# Interface edits in a minibinder against a DUF2771 domain-containing protein

A phenylalanine on a helix of the target marks the site considered here, together with a neighbouring leucine, valine-bearing strands and glutamine-rich loops. The target is a DUF2771 domain-containing protein from Streptomycetaceae, possibly a single domain of it. All structures and outcomes below are computed predictions, plausible but untested by experiment.

Target sequence: MTIRRSAAAVGAVAFGLFALSACTKPTPLATVTVGKTSVHTEAACYDNGKSLSTADFTKCLNSTPSETVDVSSGDTVHVGVDPAIADKGWVVVVDQQGASGRLTSTYHTFSPDLVNQFFTDSSTGQQKTKVTLTIVENSGAQSYQGVWHFALQLKG

Starting minibinder, 86 residues: MSLKELARALKNAKKKDQKMYVQQIIDYVENNDISNKQMDEVIAVIDKIKDKALMRELVYFLMYFVKKNPDKIDPSFFVRLHLLLQ

Folding the sequences together gives this model.
């Protein structure tokens, strides 16, 4: 009997190293920055830059944002996108409000006055405390390449 | 005519006739409950409208309709409509 526990421990370490090397191919990223806080996310849907079907696009538009960014009165909201998104063109929508036209830059800002409008329900005039900021990569016509979401949470 | 038949007629119409079908679509939507499927069918043919001003008129009307009916129509249609204006 020559088997030692030390050999088993070495095998367990090697197994643990293989488990840690999970490979994923990230989508292009979108980033929201408010004050000192910067949050990024992968797309809710993206198919290597190919156009999404209308069904897939709709499903992703209705998905729940995985990231939340706190916003205070008087804040500027900064939006950044990876070059792959900017190269195709992108549009920002906040709930039921078209927040931008078509953008081809990697960066866009929303003034405090526009940010305050994000939290105003256009139907009732009432203040909302949580809205969804949506970024759509859109190369033209009805051709959509990806969807990114952030929840914006209004804080005092 | 049904909303699906109106959308098909709009798609197949000559430029001069498209205004009539757009107006009939608007009238239908104003006077009837419509489903998400019917909205899909209308949006699918908007890029067949040859007159840009007429196309924008229908898109703005539908965007307003979606905003006013959040419990009846999928809010995601607002995004699809807004992108048509870009």

The binder meets that phenylalanine, F57, and its surroundings mainly through helix 5. Each variant is made from the current lead and compared with it, beginning with the starting design. Edited positions always belong to the binder.

## L to V at position 83

Changing L to V at position 83, in helix 5, gives a variant that ranks worse. The leucine lies against target F57, V91, V136, N138 and Y144, whereas valine meets target L61, V93 and Q96. The shorter side chain probably cannot fill the original pocket.

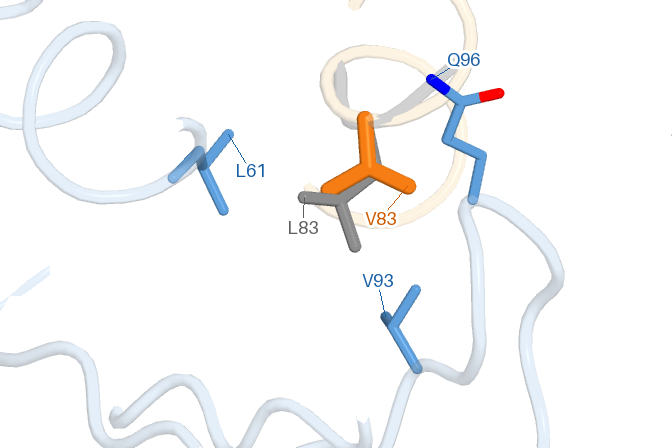
L to V at position 83, with the old binder laid onto the new pose, the old side chain gray, the new one orange, and target L61, V93 and Q96 blue. Each close-up shows one of several predicted models, with close polar atoms joined by dashes; the text counts only contacts that most of the models share.

## D to A at position 47

With D to A at position 47, in helix 3, the design is predicted to bind worse. Both residues only graze target Q142, so the contacts do not explain the decline.

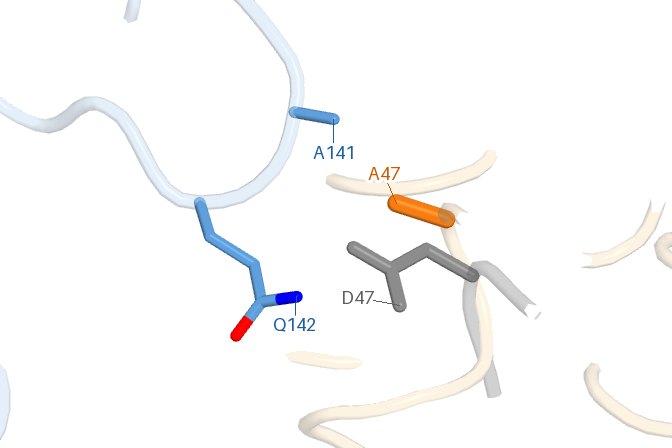
D to A at position 47, beside target A141 and Q142.

## R to Y at position 80

The edit of R to Y at position 80, in helix 5, ranks far worse. Arginine rests against target F57, while the tyrosine variant cannot be placed reliably. A rigid ring may be a poor substitute for a flexible, positively charged side chain that can lie along an aromatic face.

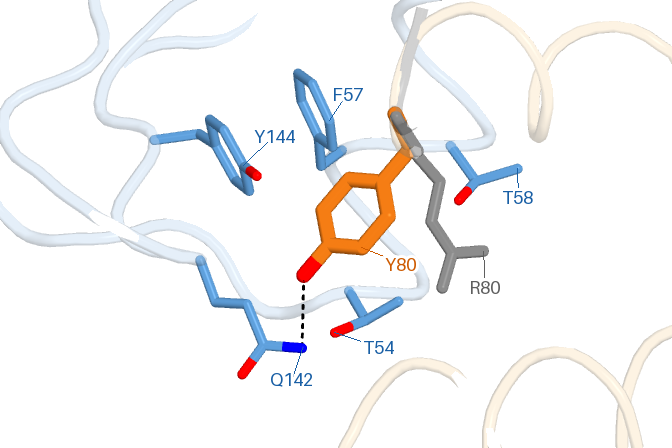
R to Y at position 80, with target T54, F57, T58, Q142 and Y144.

## L to M at position 83

A variant carrying L to M at position 83 ranks worse. Methionine retains target V91, V136, N138 and Y144 but loses F57, and binder H82 gives up its hydrogen bond to the backbone of target S100. Leucine's branched shape seems to matter beyond its hydrophobicity.

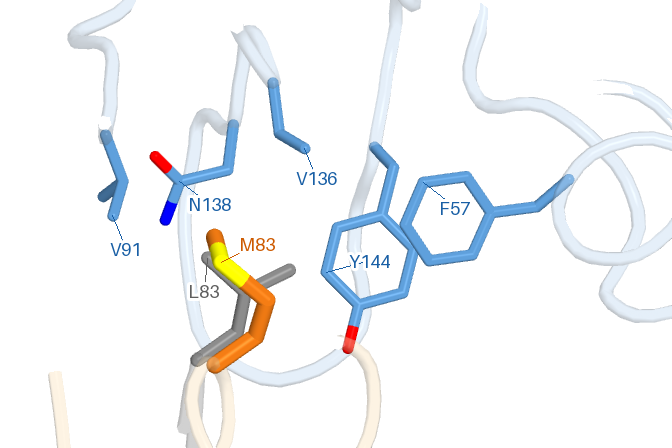
L to M at position 83, among target F57, V91, V136, N138 and Y144.

## R to F at position 80

Predicted binding is far worse after R to F at position 80. The arginine's contact with target F57 gives way to an uncertain binding arrangement. Since phenylalanine fares like tyrosine, the tyrosine hydroxyl is unlikely to be the cause.

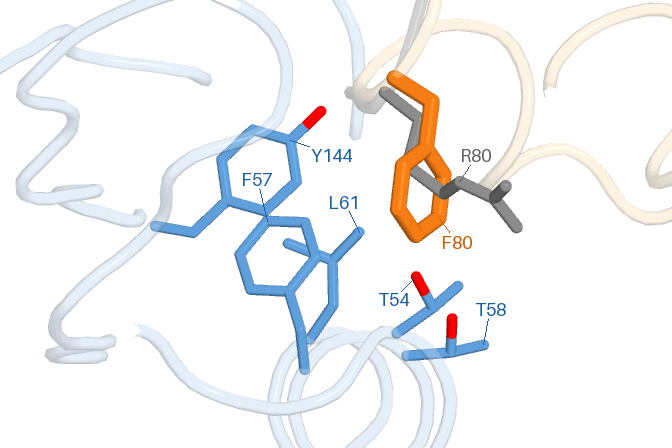
R to F at position 80, with target T54, F57, T58, L61 and Y144.

## R to E at position 80

Reversing the charge, with R to E at position 80, ranks far worse. No dependable pose emerges to replace the one in which arginine meets target F57. A flexible polar side chain thus appears insufficient, which points to arginine's positive charge or reach.

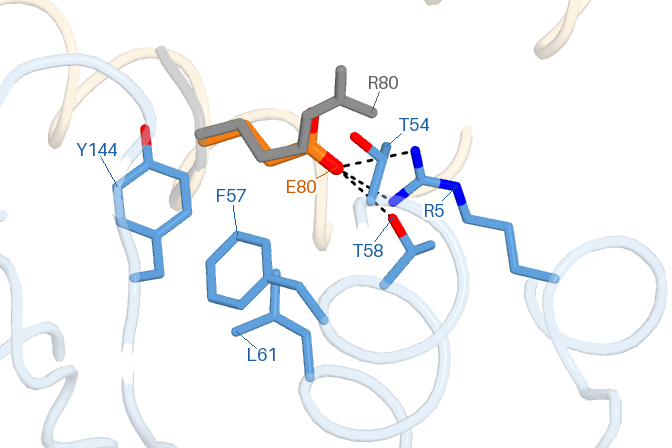
R to E at position 80, with target R5, T54, F57, T58, L61 and Y144.

## I to N at position 43

The variant with I to N at position 43, in helix 3, is predicted to bind far worse. Isoleucine only brushes target Q142, yet with asparagine the binder's placement becomes uncertain. So light a contact hardly explains this, and the isoleucine may instead support the binder's own fold.

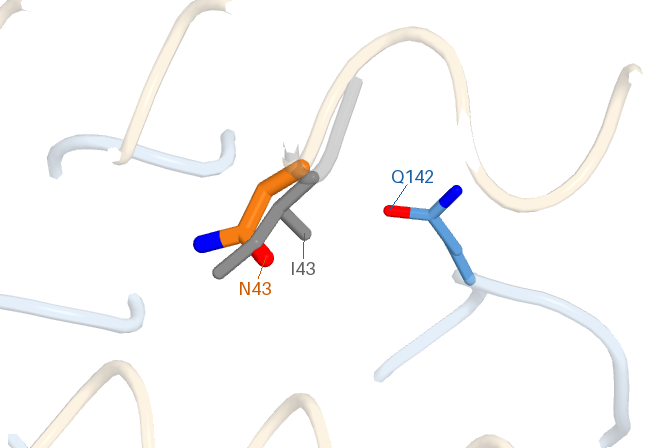
I to N at position 43 near target Q142, with the variant laid onto the earlier pose.

## V to Y at position 79

Editing V to Y at position 79, in helix 5, yields a far worse ranking. Valine sits against target L61 and V93. Tyrosine finds no lasting partner and the binder adopts a different pose, suggesting that the ring is too large for this space.

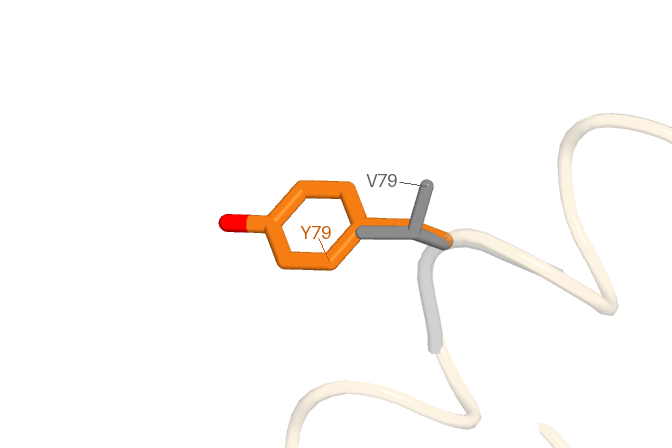
V to Y at position 79, with the old binder laid onto the new pose and no target residue close enough to draw.

## D to H at position 47

The design ranks worse with D to H at position 47. Histidine forms a hydrogen bond to target Q142, which aspartate scarcely reaches, and binder S76 and V79 gain contact with target Q96. However, binder K67, F78 and L84 part from target Q96, V93 and Q142, respectively. Because alanine also ranks worse here, aspartate may contribute something these contacts miss, perhaps through its charge.

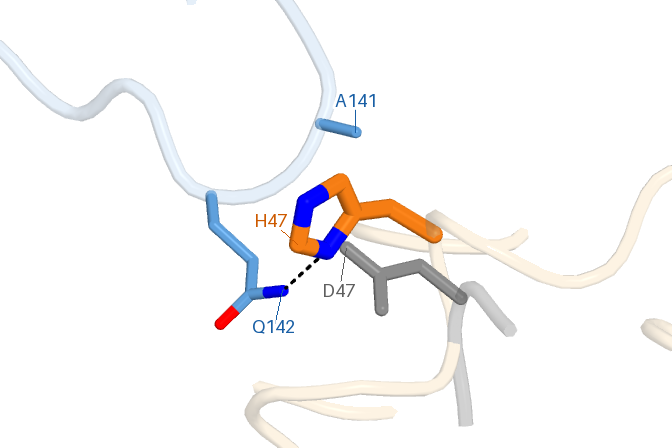
D to H at position 47, beside target A141 and Q142.

## L to W at position 83

After L to W at position 83, the binder is predicted to bind far worse. Leucine fits among target F57, V91, V136, N138 and Y144, but the tryptophan variant has no trustworthy pose. Together with valine and methionine, this suggests a pocket selective for both size and shape.

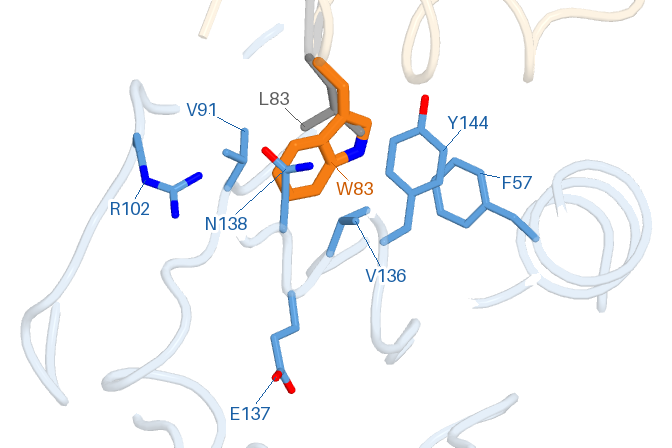
L to W at position 83, laid onto the earlier pose, with target residues including F57, V91, V136, N138 and Y144.

## H to K at position 82

The edit of H to K at position 82, in helix 5, ranks far worse. Histidine touches target V93 and G98 and hydrogen-bonds to the backbone of target S100. With lysine the complex is poorly defined, possibly because a flexible chain cannot supply a ring's combination of flat packing and a well-positioned polar group.

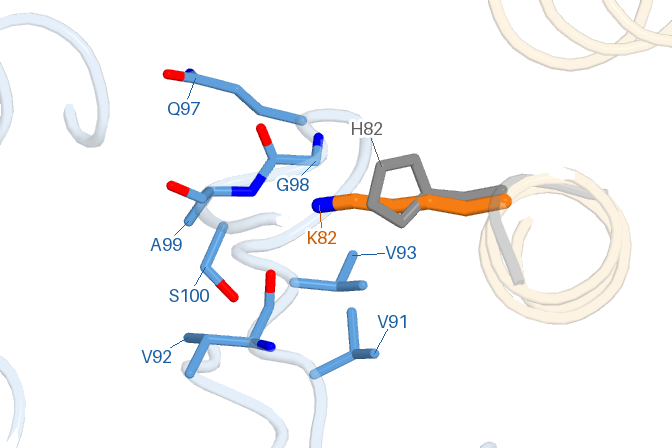
H to K at position 82, laid onto the earlier pose, with target residues including V91, V93, G98 and S100.

## K to S at position 67

A worse ranking follows K to S at position 67, in helix 4. Lysine reaches target Q96, whereas serine, presumably too short, makes no persistent contact. Binder F78 also loses touch with target V93. The starting design is still the current lead.

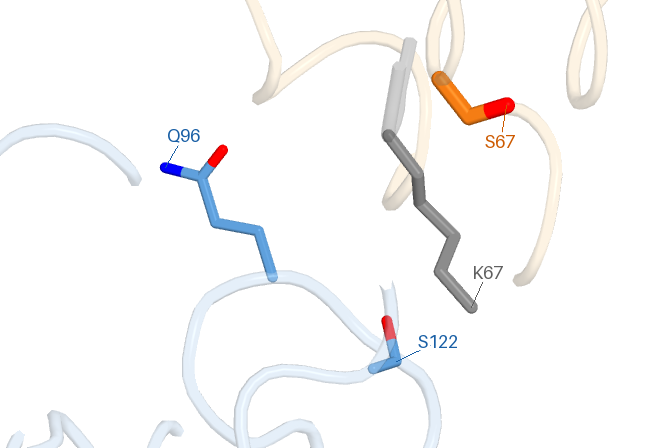
K to S at position 67, with target Q96 and S122.

## P to G at position 75

With P to G at position 75, at the start of helix 5, the variant ranks better and becomes the current lead. The proline's backbone hydrogen bond to target Q96 dwindles to a faint contact with glycine. That glutamine instead gains a backbone hydrogen bond with binder S76 and packing with binder V79, while losing binder K67 and F78. Binder F78 also leaves target V93. Glycine's flexibility may let the end of the helix settle more favorably.

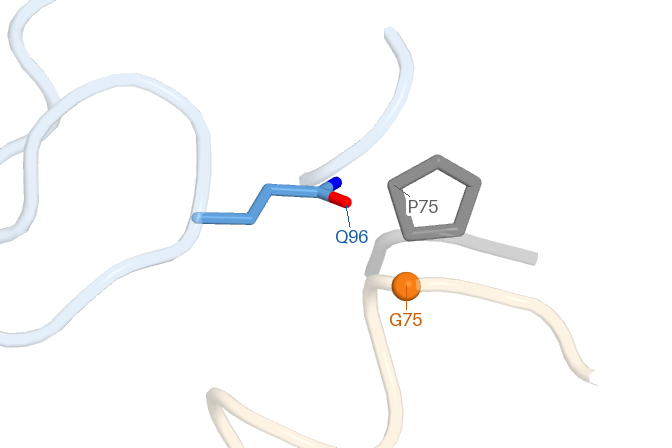
P to G at position 75, beside target Q96.

## H to Y at position 82

Adding H to Y at position 82 gives a design predicted to bind better, and the edit is carried forward with G75. In the preceding lead, histidine contacts target G98 and hydrogen-bonds to the backbone of target S100. Tyrosine keeps both interactions and also reaches target V91 and V93. A larger polar ring plausibly covers the strands better, consistent with the poor result for lysine.

Elsewhere, binder F78 regains target V93 and Q96, and binder L83 picks up target V136. Binder S76 and V79 lose their contacts with target Q96.

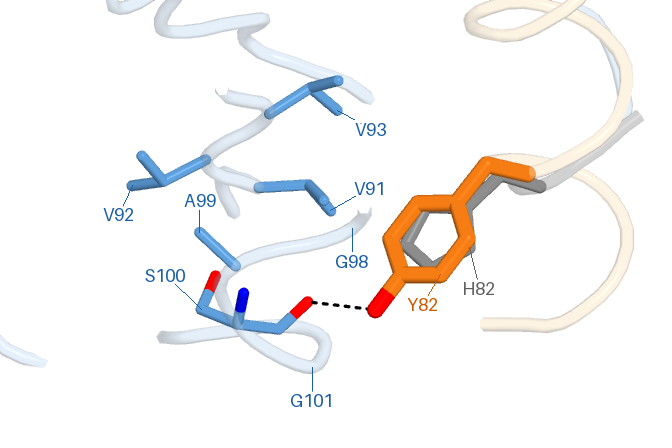
H to Y at position 82, with target residues including V91, V93, G98 and S100.

## F to N at position 78

The variant with F to N at position 78, in helix 5, ranks better, so N78 joins G75 and Y82 in the current lead. Phenylalanine leans on target V93, Q96 and Q97, whereas asparagine hydrogen-bonds to the backbone of target Q96. Binder S76 and V79 recover their contacts with that glutamine, although binder Y82 loses target V93. A small amide may suit this polar loop better than a bulky hydrophobic ring.

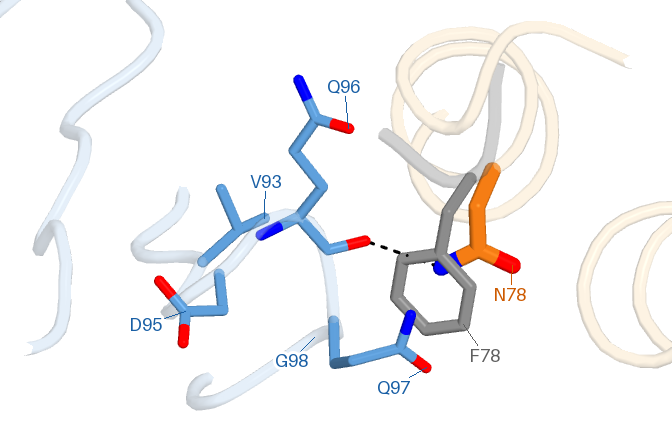
F to N at position 78, with target V93, D95, Q96, Q97 and G98.

## R to F at position 80, alongside G75, N78 and Y82

Made in the current lead, R to F at position 80 ranks far worse and is not kept. Arginine contacts target T54 and F57, and phenylalanine extends this to target T58, L61 and Y144. Meanwhile, binder D74 loses its hydrogen bond to target N62, and binder V79 separates from target V93. Broader local packing apparently does not make up for these losses or for the missing arginine.

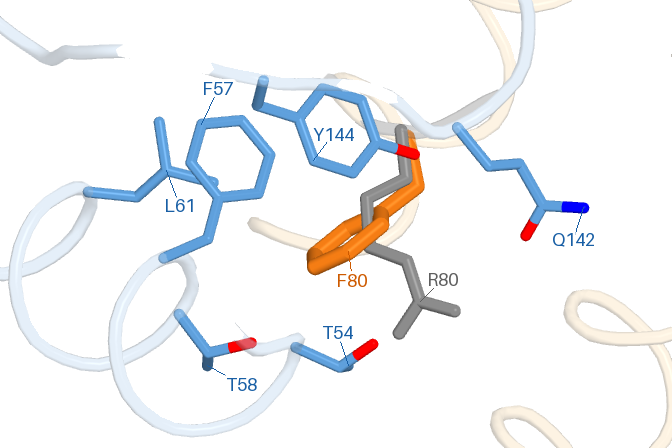
R to F at position 80, with target T54, F57, T58, L61, Q142 and Y144.

## The design combining G75, N78 and Y82

The best design overall carries P to G at position 75, F to N at position 78 and H to Y at position 82. It ranks far better than the start, and its interface is predicted with confidence.

Final sequence: MSLKELARALKNAKKKDQKMYVQQIIDYVENNDISNKQMDEVIAVIDKIKDKALMRELVYFLMYFVKKNPDKIDGSFNVRLYLLLQ

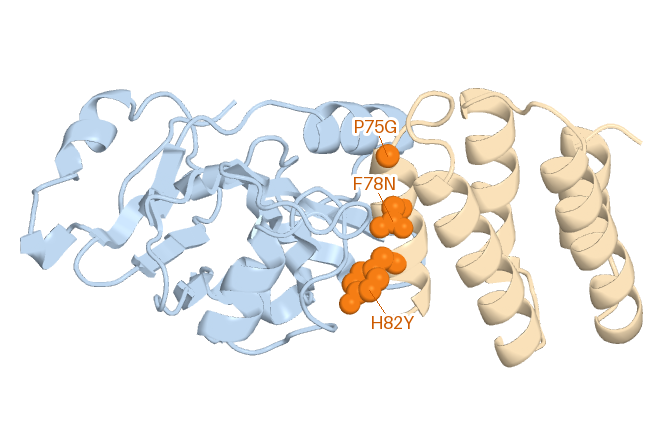
The whole final complex, with the target pale blue, the binder pale orange and the side chains that differ from the start as orange spheres.

## What the predictions favor

Binder helix 5 carries the interface, and the predictions favor closely fitting aliphatic side chains at its centre: valine at position 79 against target L61 and V93, and leucine at position 83 among target F57, V91, N138 and Y144. Arginine is preferred at position 80, against target T54 and F57.

Toward the target's loop, the favored side chains hydrogen-bond to its backbone, with asparagine at position 78 reaching target Q96 and tyrosine at position 82 reaching target S100 while covering V91. Glycine is preferred to proline at position 75. At the rim, binder D74 and K67 hydrogen-bond to target N62 and S122, respectively, and the backbone of binder I43 and A44 engages target Q142.

The predictions disfavor aromatic or acidic replacements at position 80, a bulky ring at 79 or 83, valine or methionine at 83, and lysine at 82. They also favor keeping binder I43, D47 and K67 over the replacements tried. Extra contacts at a single position are not enough to improve predicted binding, so each edit is best judged across the whole interface.